# Design review: a minibinder for the acetolactate synthase small subunit

The target is the bacterial acetolactate synthase small subunit.

Target sequence: MSAARPAPAADPIGTHAISVFVNNKPGVLVRVALVFARRGFNIESLVVSPGVEDRFSRMTITCSGRRDDLVQVVKQVAKLIDVVHAIDHTRA

Starting binder sequence: NEEEEIREAVLENIAILRKEASKKEMIKVIRQFIPMLENKNPIVIIFDYKPPTEEQRKVALKTFKEVLEELESQ

This is the structural model for those sequences.
């Protein structure tokens, strides 16, 4: 049962995980990292796994920051050249 | 030579970042990568989608640190 909390003056800092599916092109990693840096997110881990096809990879990123900012980070990452899609995962 | 290939891959990514980011933003990004390389986080895209060898990791780390020093001295 979630208790109603007052509307916060600032969003709480939380730990988040996202999955980013990319074409394997020079620069895609630094462009993803730039989106996080611009929003003040701290990247705690970044693991790249090959996709089913050699030209694709999946980036699994854990980070800390505010939840409302995470929504915008995911939208901005999804707009990047060579990003196929980005998915917000709650840490489970 | 393998060392030169790793250095050039890092510099290629830095060149892309330089075209799209301010100096302050570049410093932020590089400072995030350095601890990942020190802690053996794989940044496999720079290493042609293979886990880096210890030598490759050291070359990448050295190259990022050199770029960081240059940026901070400007």
């Amino acid at each position: 049962m979630s208790a109603a909390r007052p509307a916060p003056a600032a969003d709480p800092i939380g730990t988040h995980a996202i999955s980013v599916f990319v074409n394997n092109k020079p620069g895609v990693l630094v462009r993803v990292a730039l989106v996080f840096a611009r929003r003040g997110f701290n990247i705690e881990s970044l693991v790249v796994s090959p996709g089913v096809e050699d030209r694709f990879s999946r980036m699994t990123i854990t980070c800390s920051g505010r939840r409302d900012d995470l929504v915008q980070v995911v939208k901005q990452v999804a707009k990047l050249i060579d990003v196929v899609h980005a998915i917000d995962h709650t840490r489970a | 030579n393998e060392e030169e290939e790793i250095r050039e891959a890092v510099l290629e990514n830095i060149a892309i970042l330089r075209k799209e980011a301010s100096k302050k933003e570049m410093i932020k990004v590089i400072r995030q990568f350095i601890p990942m390389l020190e802690n053996k986080n794989p940044i496999v895209i720079i290493f042609d989608y293979k886990p880096p060898t210890e030598e490759q990791r050291k070359v990448a780390l050295k190259t990022f640190k050199e770029v960081l020093e240059e940026l901070e001295s400007q």

All structures and binding effects described here are computed, not measured.

## Trial 1: E12->V + E20->L

With E12->V + E20->L, the binder scores below the starting design, which remains the baseline. Both positions lie in the binder's first helix. E12 rests against target P26, which valine only grazes. Leucine at 20 still lies against target R31 but cannot form the glutamate's salt bridge, and binder F33 loses touch with target V30. The cost cannot be assigned to either mutation alone.

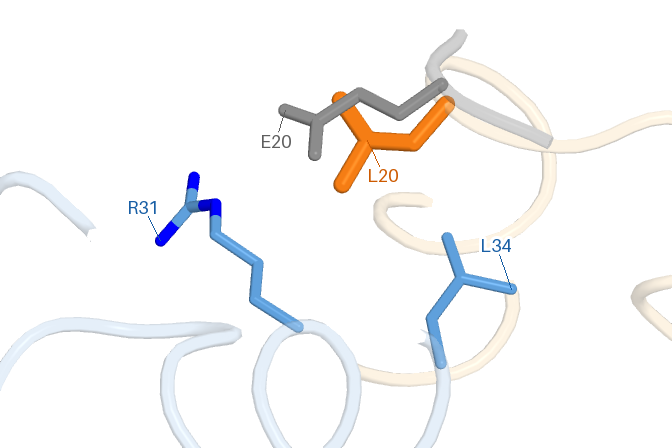
E20->L beside target R31 and L34, with the old side chain gray, the new one orange and target residues blue. In every panel, a dashed line is a polar contact in that particular model; the text follows the consensus of the predictions, so the two can differ.

## Trial 2: E12->D + Y49->K

E12->D + Y49->K is predicted to be neutral and is not kept. The shorter aspartate no longer reaches target P26. In the binder's loop, Y49 contacts target N24 and hydrogen-bonds to the backbone of target K25, whereas lysine turns to target D54 for a salt bridge and a hydrogen bond. The new charge pair may offset the losses, or these contacts may all matter little.

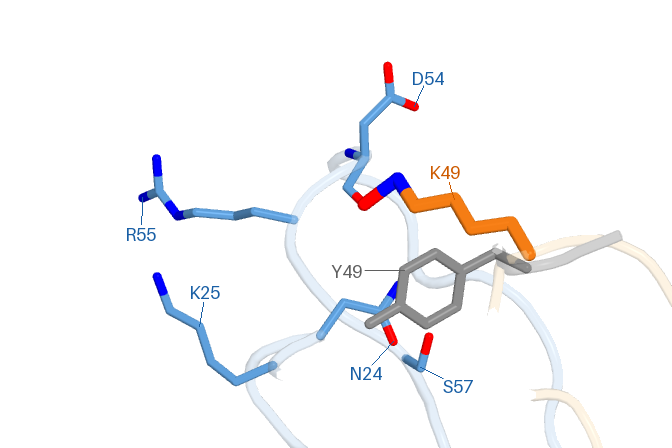
Y49->K with target N24, K25 and D54.

## Trial 3: N41->F

N41->F leaves computed binding about level, and the baseline stands. This loop asparagine only skims the target strand at E44, S45 and L46. Phenylalanine settles against target S45, but a small polar residue probably offers a ring little hydrophobic surface to bury.

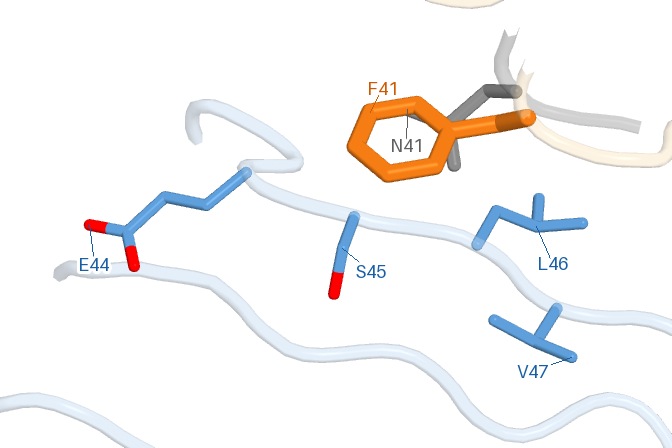
N41->F alongside target E44 through V47.

## Trial 4: P42->D + D48->P

Predicted binding is stronger with P42->D + D48->P, which becomes the baseline. The contacts do not explain the gain: binder position 42 only brushes target L46 and V48 before and after, and position 48 makes no lasting contact in either form. Proline restricts the backbone, so relocating it may favor a more suitable loop shape.

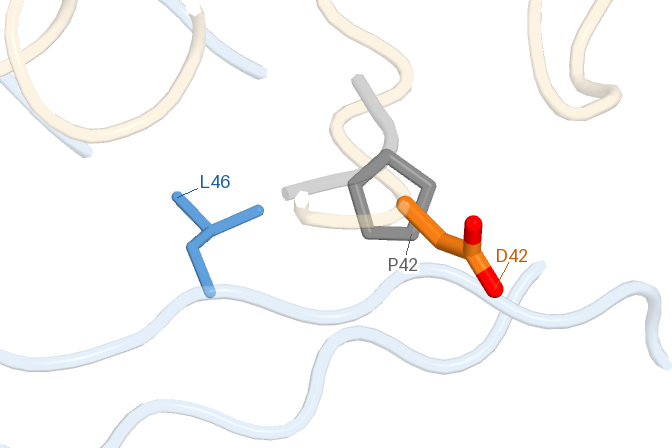
P42->D near target L46.

## Trial 5: K40->G

K40->G scores about the same as the baseline and is set aside. Neither lysine nor glycine at this loop position holds a contact with the target, so the side chain appears dispensable.

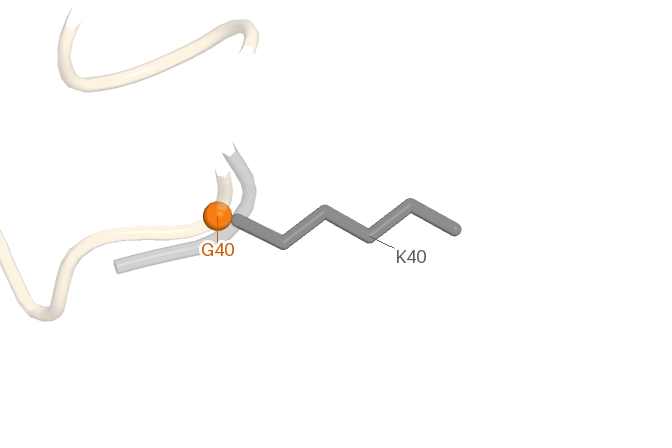
K40->G, with no target residue near enough to draw.

## Trial 6: E20->G + A21->M + V29->E

Computed binding falls sharply with E20->G + A21->M + V29->E, and the variant is discarded. No reliable complex is predicted, so only the old contacts offer clues. Binder E20 pairs with target R31, A21 touches target L34, and V29, in the second helix, sits against target A33 and L34. A charge on that hydrophobic patch is a plausible culprit, but glycine could also loosen the first helix and methionine could crowd target L34.

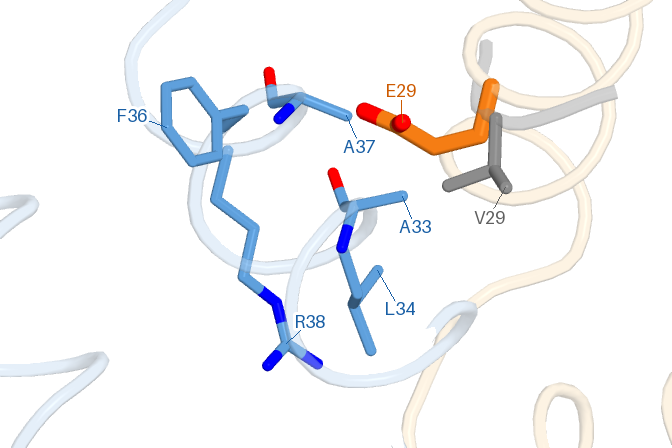
V29->E, laid onto the earlier design's pose, near target A33, L34 and A37.

## Trial 7: F33->L

F33->L is predicted to be neutral, so phenylalanine stays. Its ring, on the second helix, covers target V30 and A33, while leucine only grazes V30. Meanwhile, binder L17 gains contact with target L34, and binder I45 with target V48. A smaller hydrophobic residue seems tolerable, perhaps because other contacts compensate.

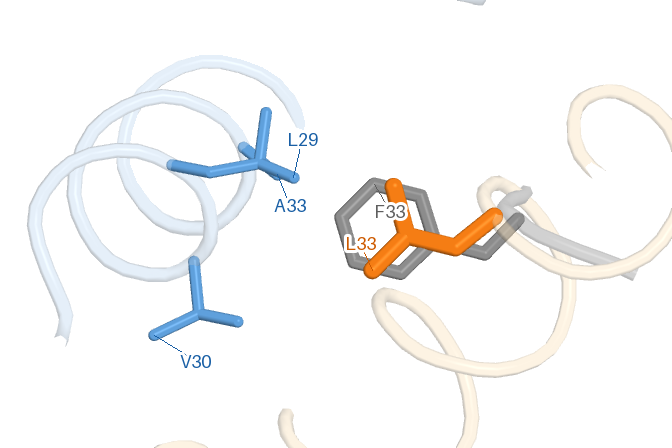
F33->L facing target L29, V30 and A33.

## Trial 8: I16->M + E25->V + I43->V

The variant I16->M + E25->V + I43->V scores far below the baseline and is dropped. Its placement on the target is too uncertain to read. In the baseline, binder I16 contacts target R31, binder I43 contacts target L46, and binder E25 lies against target L34 while forming a salt bridge with target R38. Valine at 25 removes that charge and favors helices less, although either other mutation could contribute.

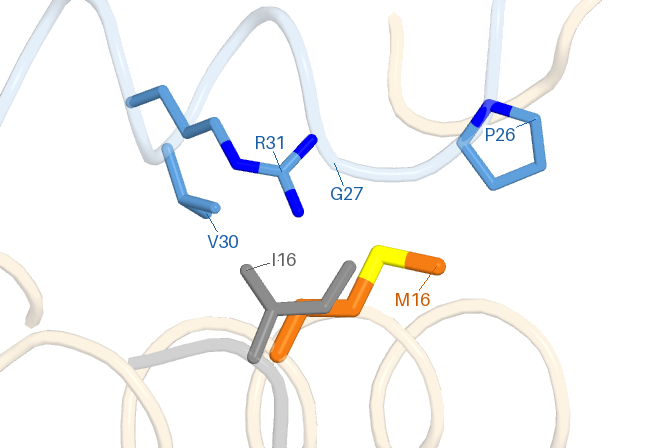
I16->M near target P26, G27, V30 and R31.

## Trial 9: E20->Y

Computed binding is essentially unchanged by E20->Y, which is not adopted. Tyrosine gives up the salt bridge but still lies against target R31, and the binder's backbone hydrogen bond to target R38 persists. The charge at 20 therefore looks replaceable, possibly because a ring pairs well with arginine. The lost salt bridge alone may not explain trial 1.

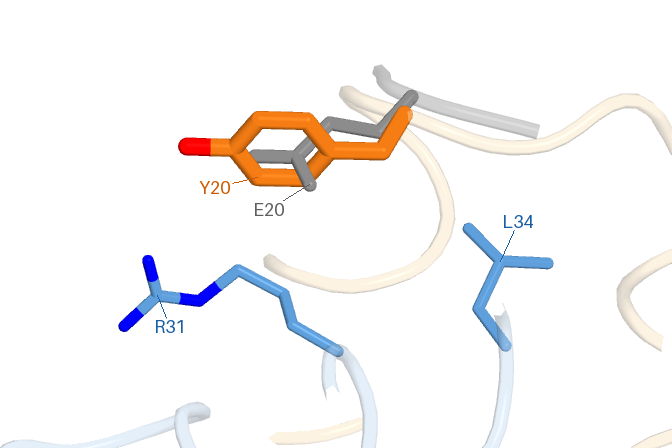
E20->Y beside target R31 and L34.

## Trial 10: L17->A

L17->A is predicted to be deleterious, and leucine is retained. From the first helix, leucine reaches target V30, which alanine hardly meets. Binder E25 also loses target L34, and binder F33 loses target V30. The long side chain probably fills space over this hydrophobic patch and supports its neighbors.

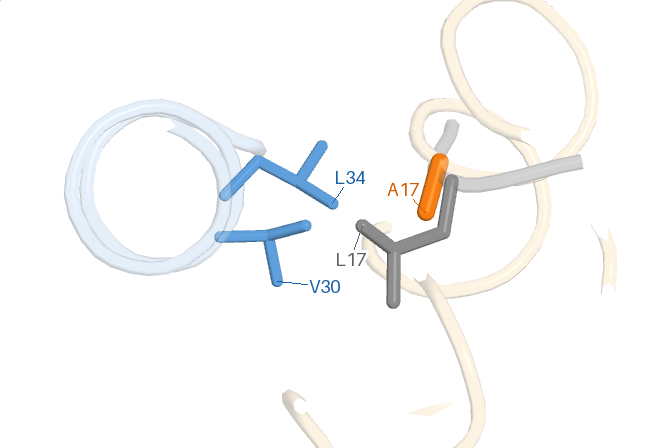
L17->A opposite target V30 and L34.

## Trial 11: M36->L + I45->L + I46->G

Computed binding goes up with M36->L + I45->L + I46->G, making this the new baseline. In the second helix, leucine at 36 keeps methionine's contact with target I43 and adds target S45. Binder positions 45 and 46 touch the target only lightly, around P26.

The notable change is elsewhere in the loop. Binder N41 now hydrogen-bonds to the backbone of target L46, and binder D42 pairs with that residue backbone to backbone. Glycine's flexibility may let the loop settle along the target strand, but no mutation is tested alone.

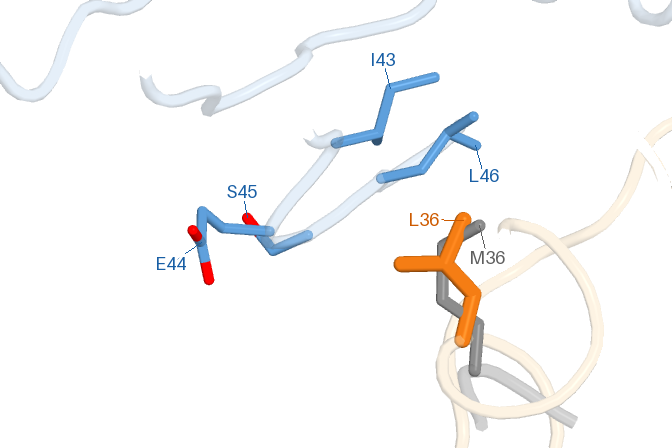
M36->L against target I43 through L46.

## Trial 12: N13->Q + Y49->F

Predicted binding is weaker for N13->Q + Y49->F, so the baseline holds. In the first helix, N13 hydrogen-bonds to the backbone of target G27; the longer glutamine keeps only the contact with target V30. Phenylalanine at 49 retains target V48 but loses target P50. Binder D42 also loses its hydrogen bonds to target L46 and V48, so the cost could arise in the helix, the loop or both.

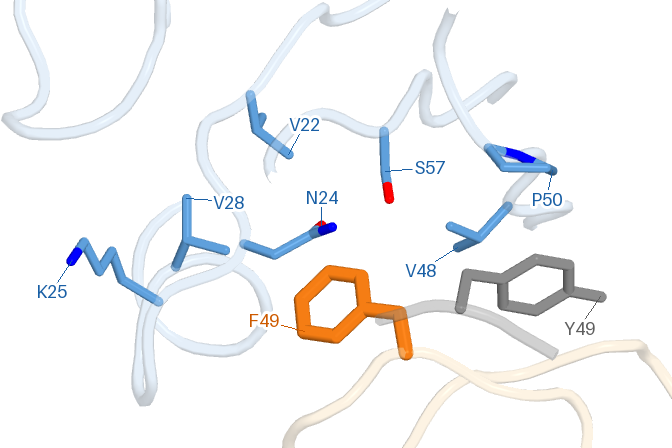
Y49->F near target N24, V48 and P50.

## Trial 13: L17->V + L36->F + F47->A

L17->V + L36->F + F47->A is predicted to be strongly deleterious and is rejected. Valine at 17 touches target V30 instead of L34. Phenylalanine at 36 keeps target I43 but loses S45, and binder Q32 loses its hydrogen bond to the backbone of target F41, suggesting that the bulky ring displaces the second helix. Alanine at 47 gains a backbone hydrogen bond with target N24, which does not rescue the combination.

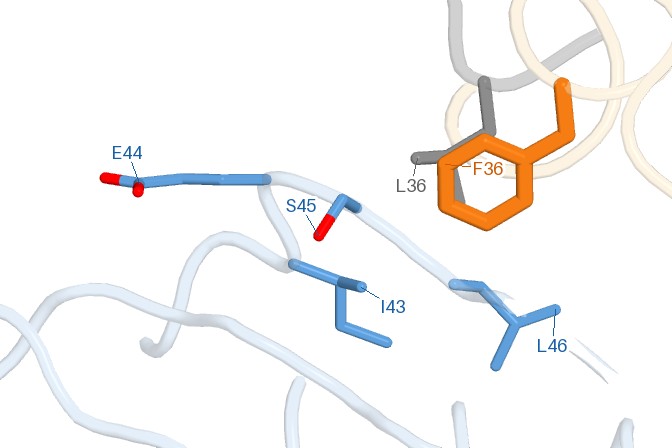
L36->F against target I43 through L46.

## Trial 14: K28->W + V29->L + D42->M

The binder carrying K28->W + V29->L + D42->M scores below the baseline and goes no further. Tryptophan contacts target A37 as lysine does, and leucine at 29 keeps target A33 but loses L34. Methionine at 42 loses the hydrogen bonds to target L46 and V48, and binder N41 lets go of target L46 too. Detachment from the strand is a plausible cause, though the helix mutations may share the blame.

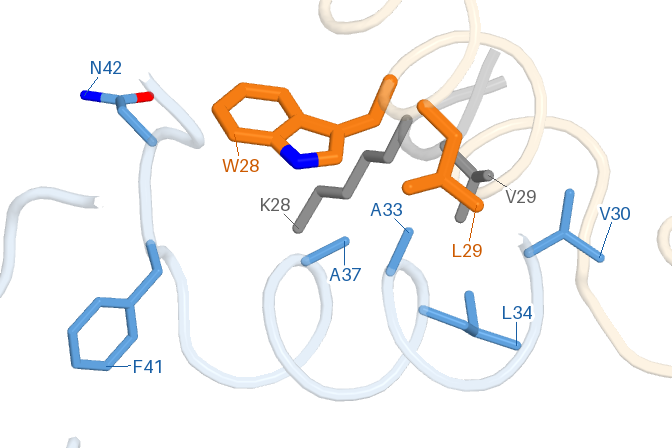
K28->W + V29->L near target A33, L34 and A37.

## Trial 15: F33->Y

Computed binding goes down with F33->Y, and the mutation is dropped. Tyrosine keeps the ring contacts with target L29, V30 and A33 and adds a hydrogen bond to the backbone of V30. However, binder Q32 loses its hydrogen bond to target I43, and binder D42 loses those to target L46 and V48. Since leucine is tolerated here, the likely problem is fitting a polar hydroxyl into a hydrophobic site, which may shift the binder off the strand.

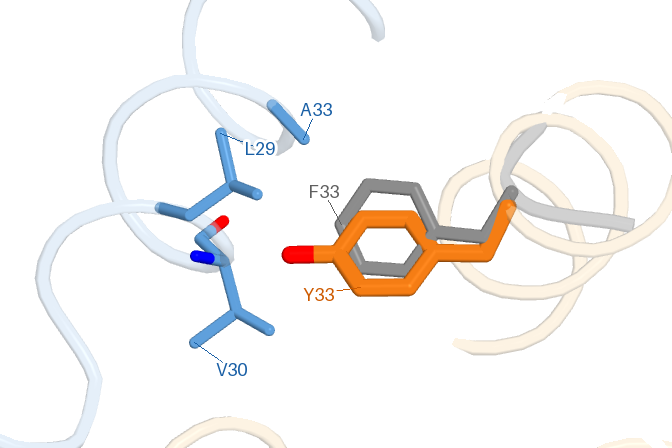
F33->Y facing target L29, V30 and A33.

## Trial 16: N13->A + E20->D + F33->Y

Predicted binding is much weaker with N13->A + E20->D + F33->Y, which is also discarded. Tyrosine again hydrogen-bonds to the target helix while the same Q32 and D42 bonds disappear from the binder. Alanine at 13 cannot hydrogen-bond to target G27, and aspartate at 20 keeps the salt bridge to target R31 but no longer lies along its side chain. The larger drop than for F33->Y alone suggests an added cost from one or both of these mutations.

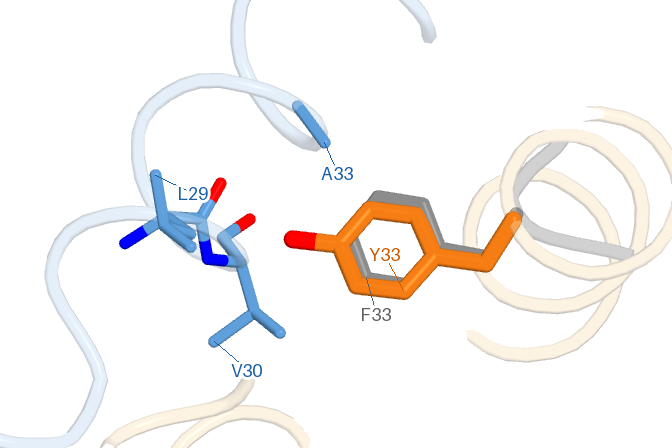
F33->Y in the triple variant, with target L29, V30 and A33.

## Trial 17: V44->L

V44->L is predicted to be beneficial and joins the baseline. Valine at this loop position touches only target V48. Leucine, one carbon longer, also reaches target N24, L29 and M59. It appears to fill a largely hydrophobic pocket between the target's helix and strands, and this gain belongs to a single mutation.

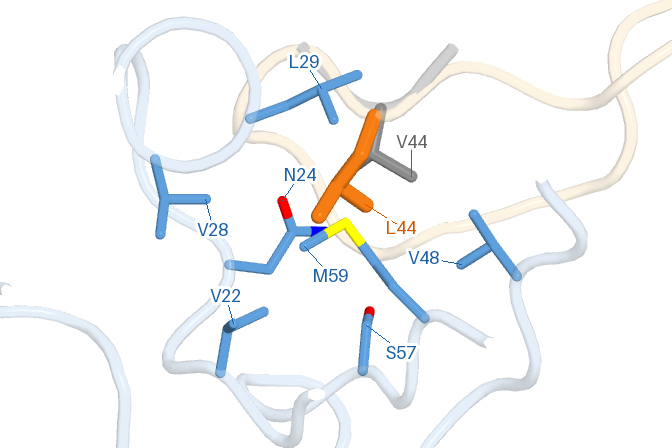
V44->L among target N24, L29, V48 and M59.

## Trial 18: L44->P + L45->I + P48->K

L44->P + L45->I + P48->K scores below the baseline and is not carried forward. Proline at 44 loses all of leucine's pocket contacts. Isoleucine at 45 loses a faint touch on target P26, and position 48 stays peripheral near target N24. Given trial 17, the emptied pocket is the likeliest explanation, though it is not isolated.

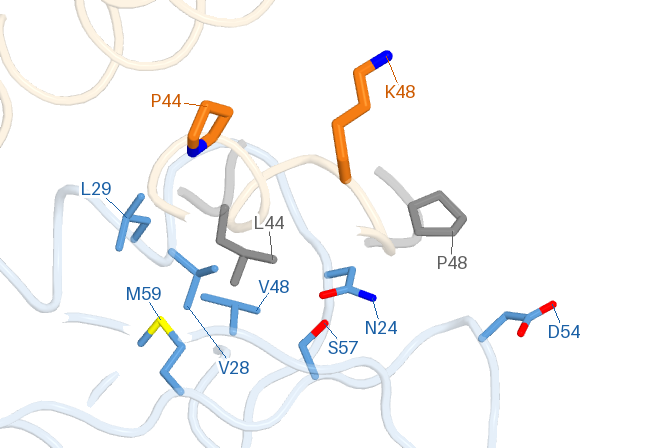
L44->P + P48->K near target N24, L29, V48, D54 and M59.

## Trial 19: D42->N + P48->K

Computed binding goes down with D42->N + P48->K, leaving the baseline in place. Asparagine at 42 still touches target V47 but loses the hydrogen bonds to target L46 and V48, and binder N41 also leaves the strand. Aspartate's carboxylate may accept a backbone hydrogen bond better than an amide does. Lysine at 48 makes no lasting contact, but removing the proline could itself unsettle the loop.

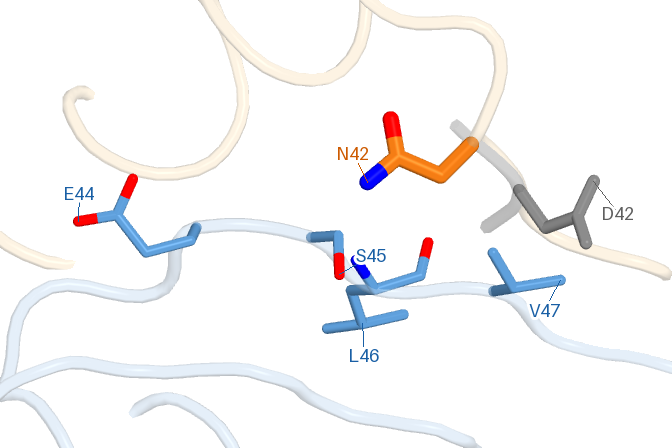
D42->N beside target E44 through V47, with the old binder laid onto the new pose.

## The resulting design

The best design comes from trial 17 and carries M36->L + P42->D + V44->L + I45->L + I46->G + D48->P. It scores far above the starting design, and its interface is predicted with confidence.

Final binder sequence: NEEEEIREAVLENIAILRKEASKKEMIKVIRQFIPLLENKNDILLGFPYKPPTEEQRKVALKTFKEVLEELESQ

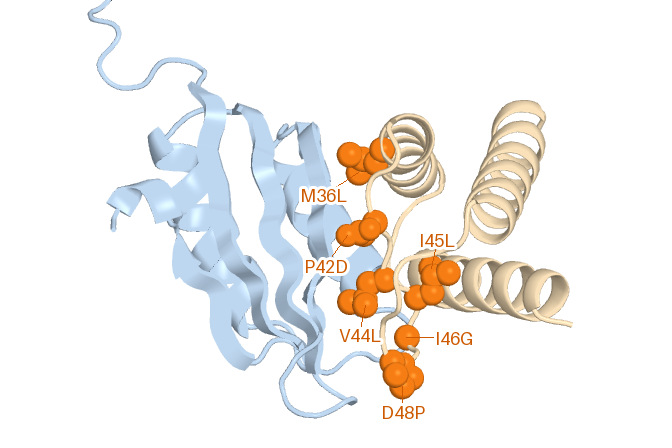
The final complex, with the target pale blue, the binder pale orange and side chains that differ from the start as orange spheres.

## What this target wants

The predictions favor hydrophobic cover over target L29, V30, A33 and L34, supplied by binder L17, V29 and F33. Alanine at 17 and tyrosine at 33 each lower computed binding, while leucine at 33 is tolerated. Around this patch, the best design has binder N13 bonded to target G27, E25 paired with target R38, and E20 against target R31, where tyrosine serves about as well.

Along the target strands, the predictions favor backbone hydrogen bonds from binder Q32, N41 and D42, with L36 against target I43 and S45. Leucine at binder 44, in the pocket by target L29, V48 and M59, is the clearest individual gain. Binder G46 and P48 may help shape the loop, although both arrive alongside other mutations.

On evidence from combined mutations only, it seems prudent to avoid a charge at binder 29, a ring at 36, proline at 44 and replacement of N13, E25 or D42. Above all, the predictions disfavor changes that add a local contact while breaking the hydrogen bonds to the target strand.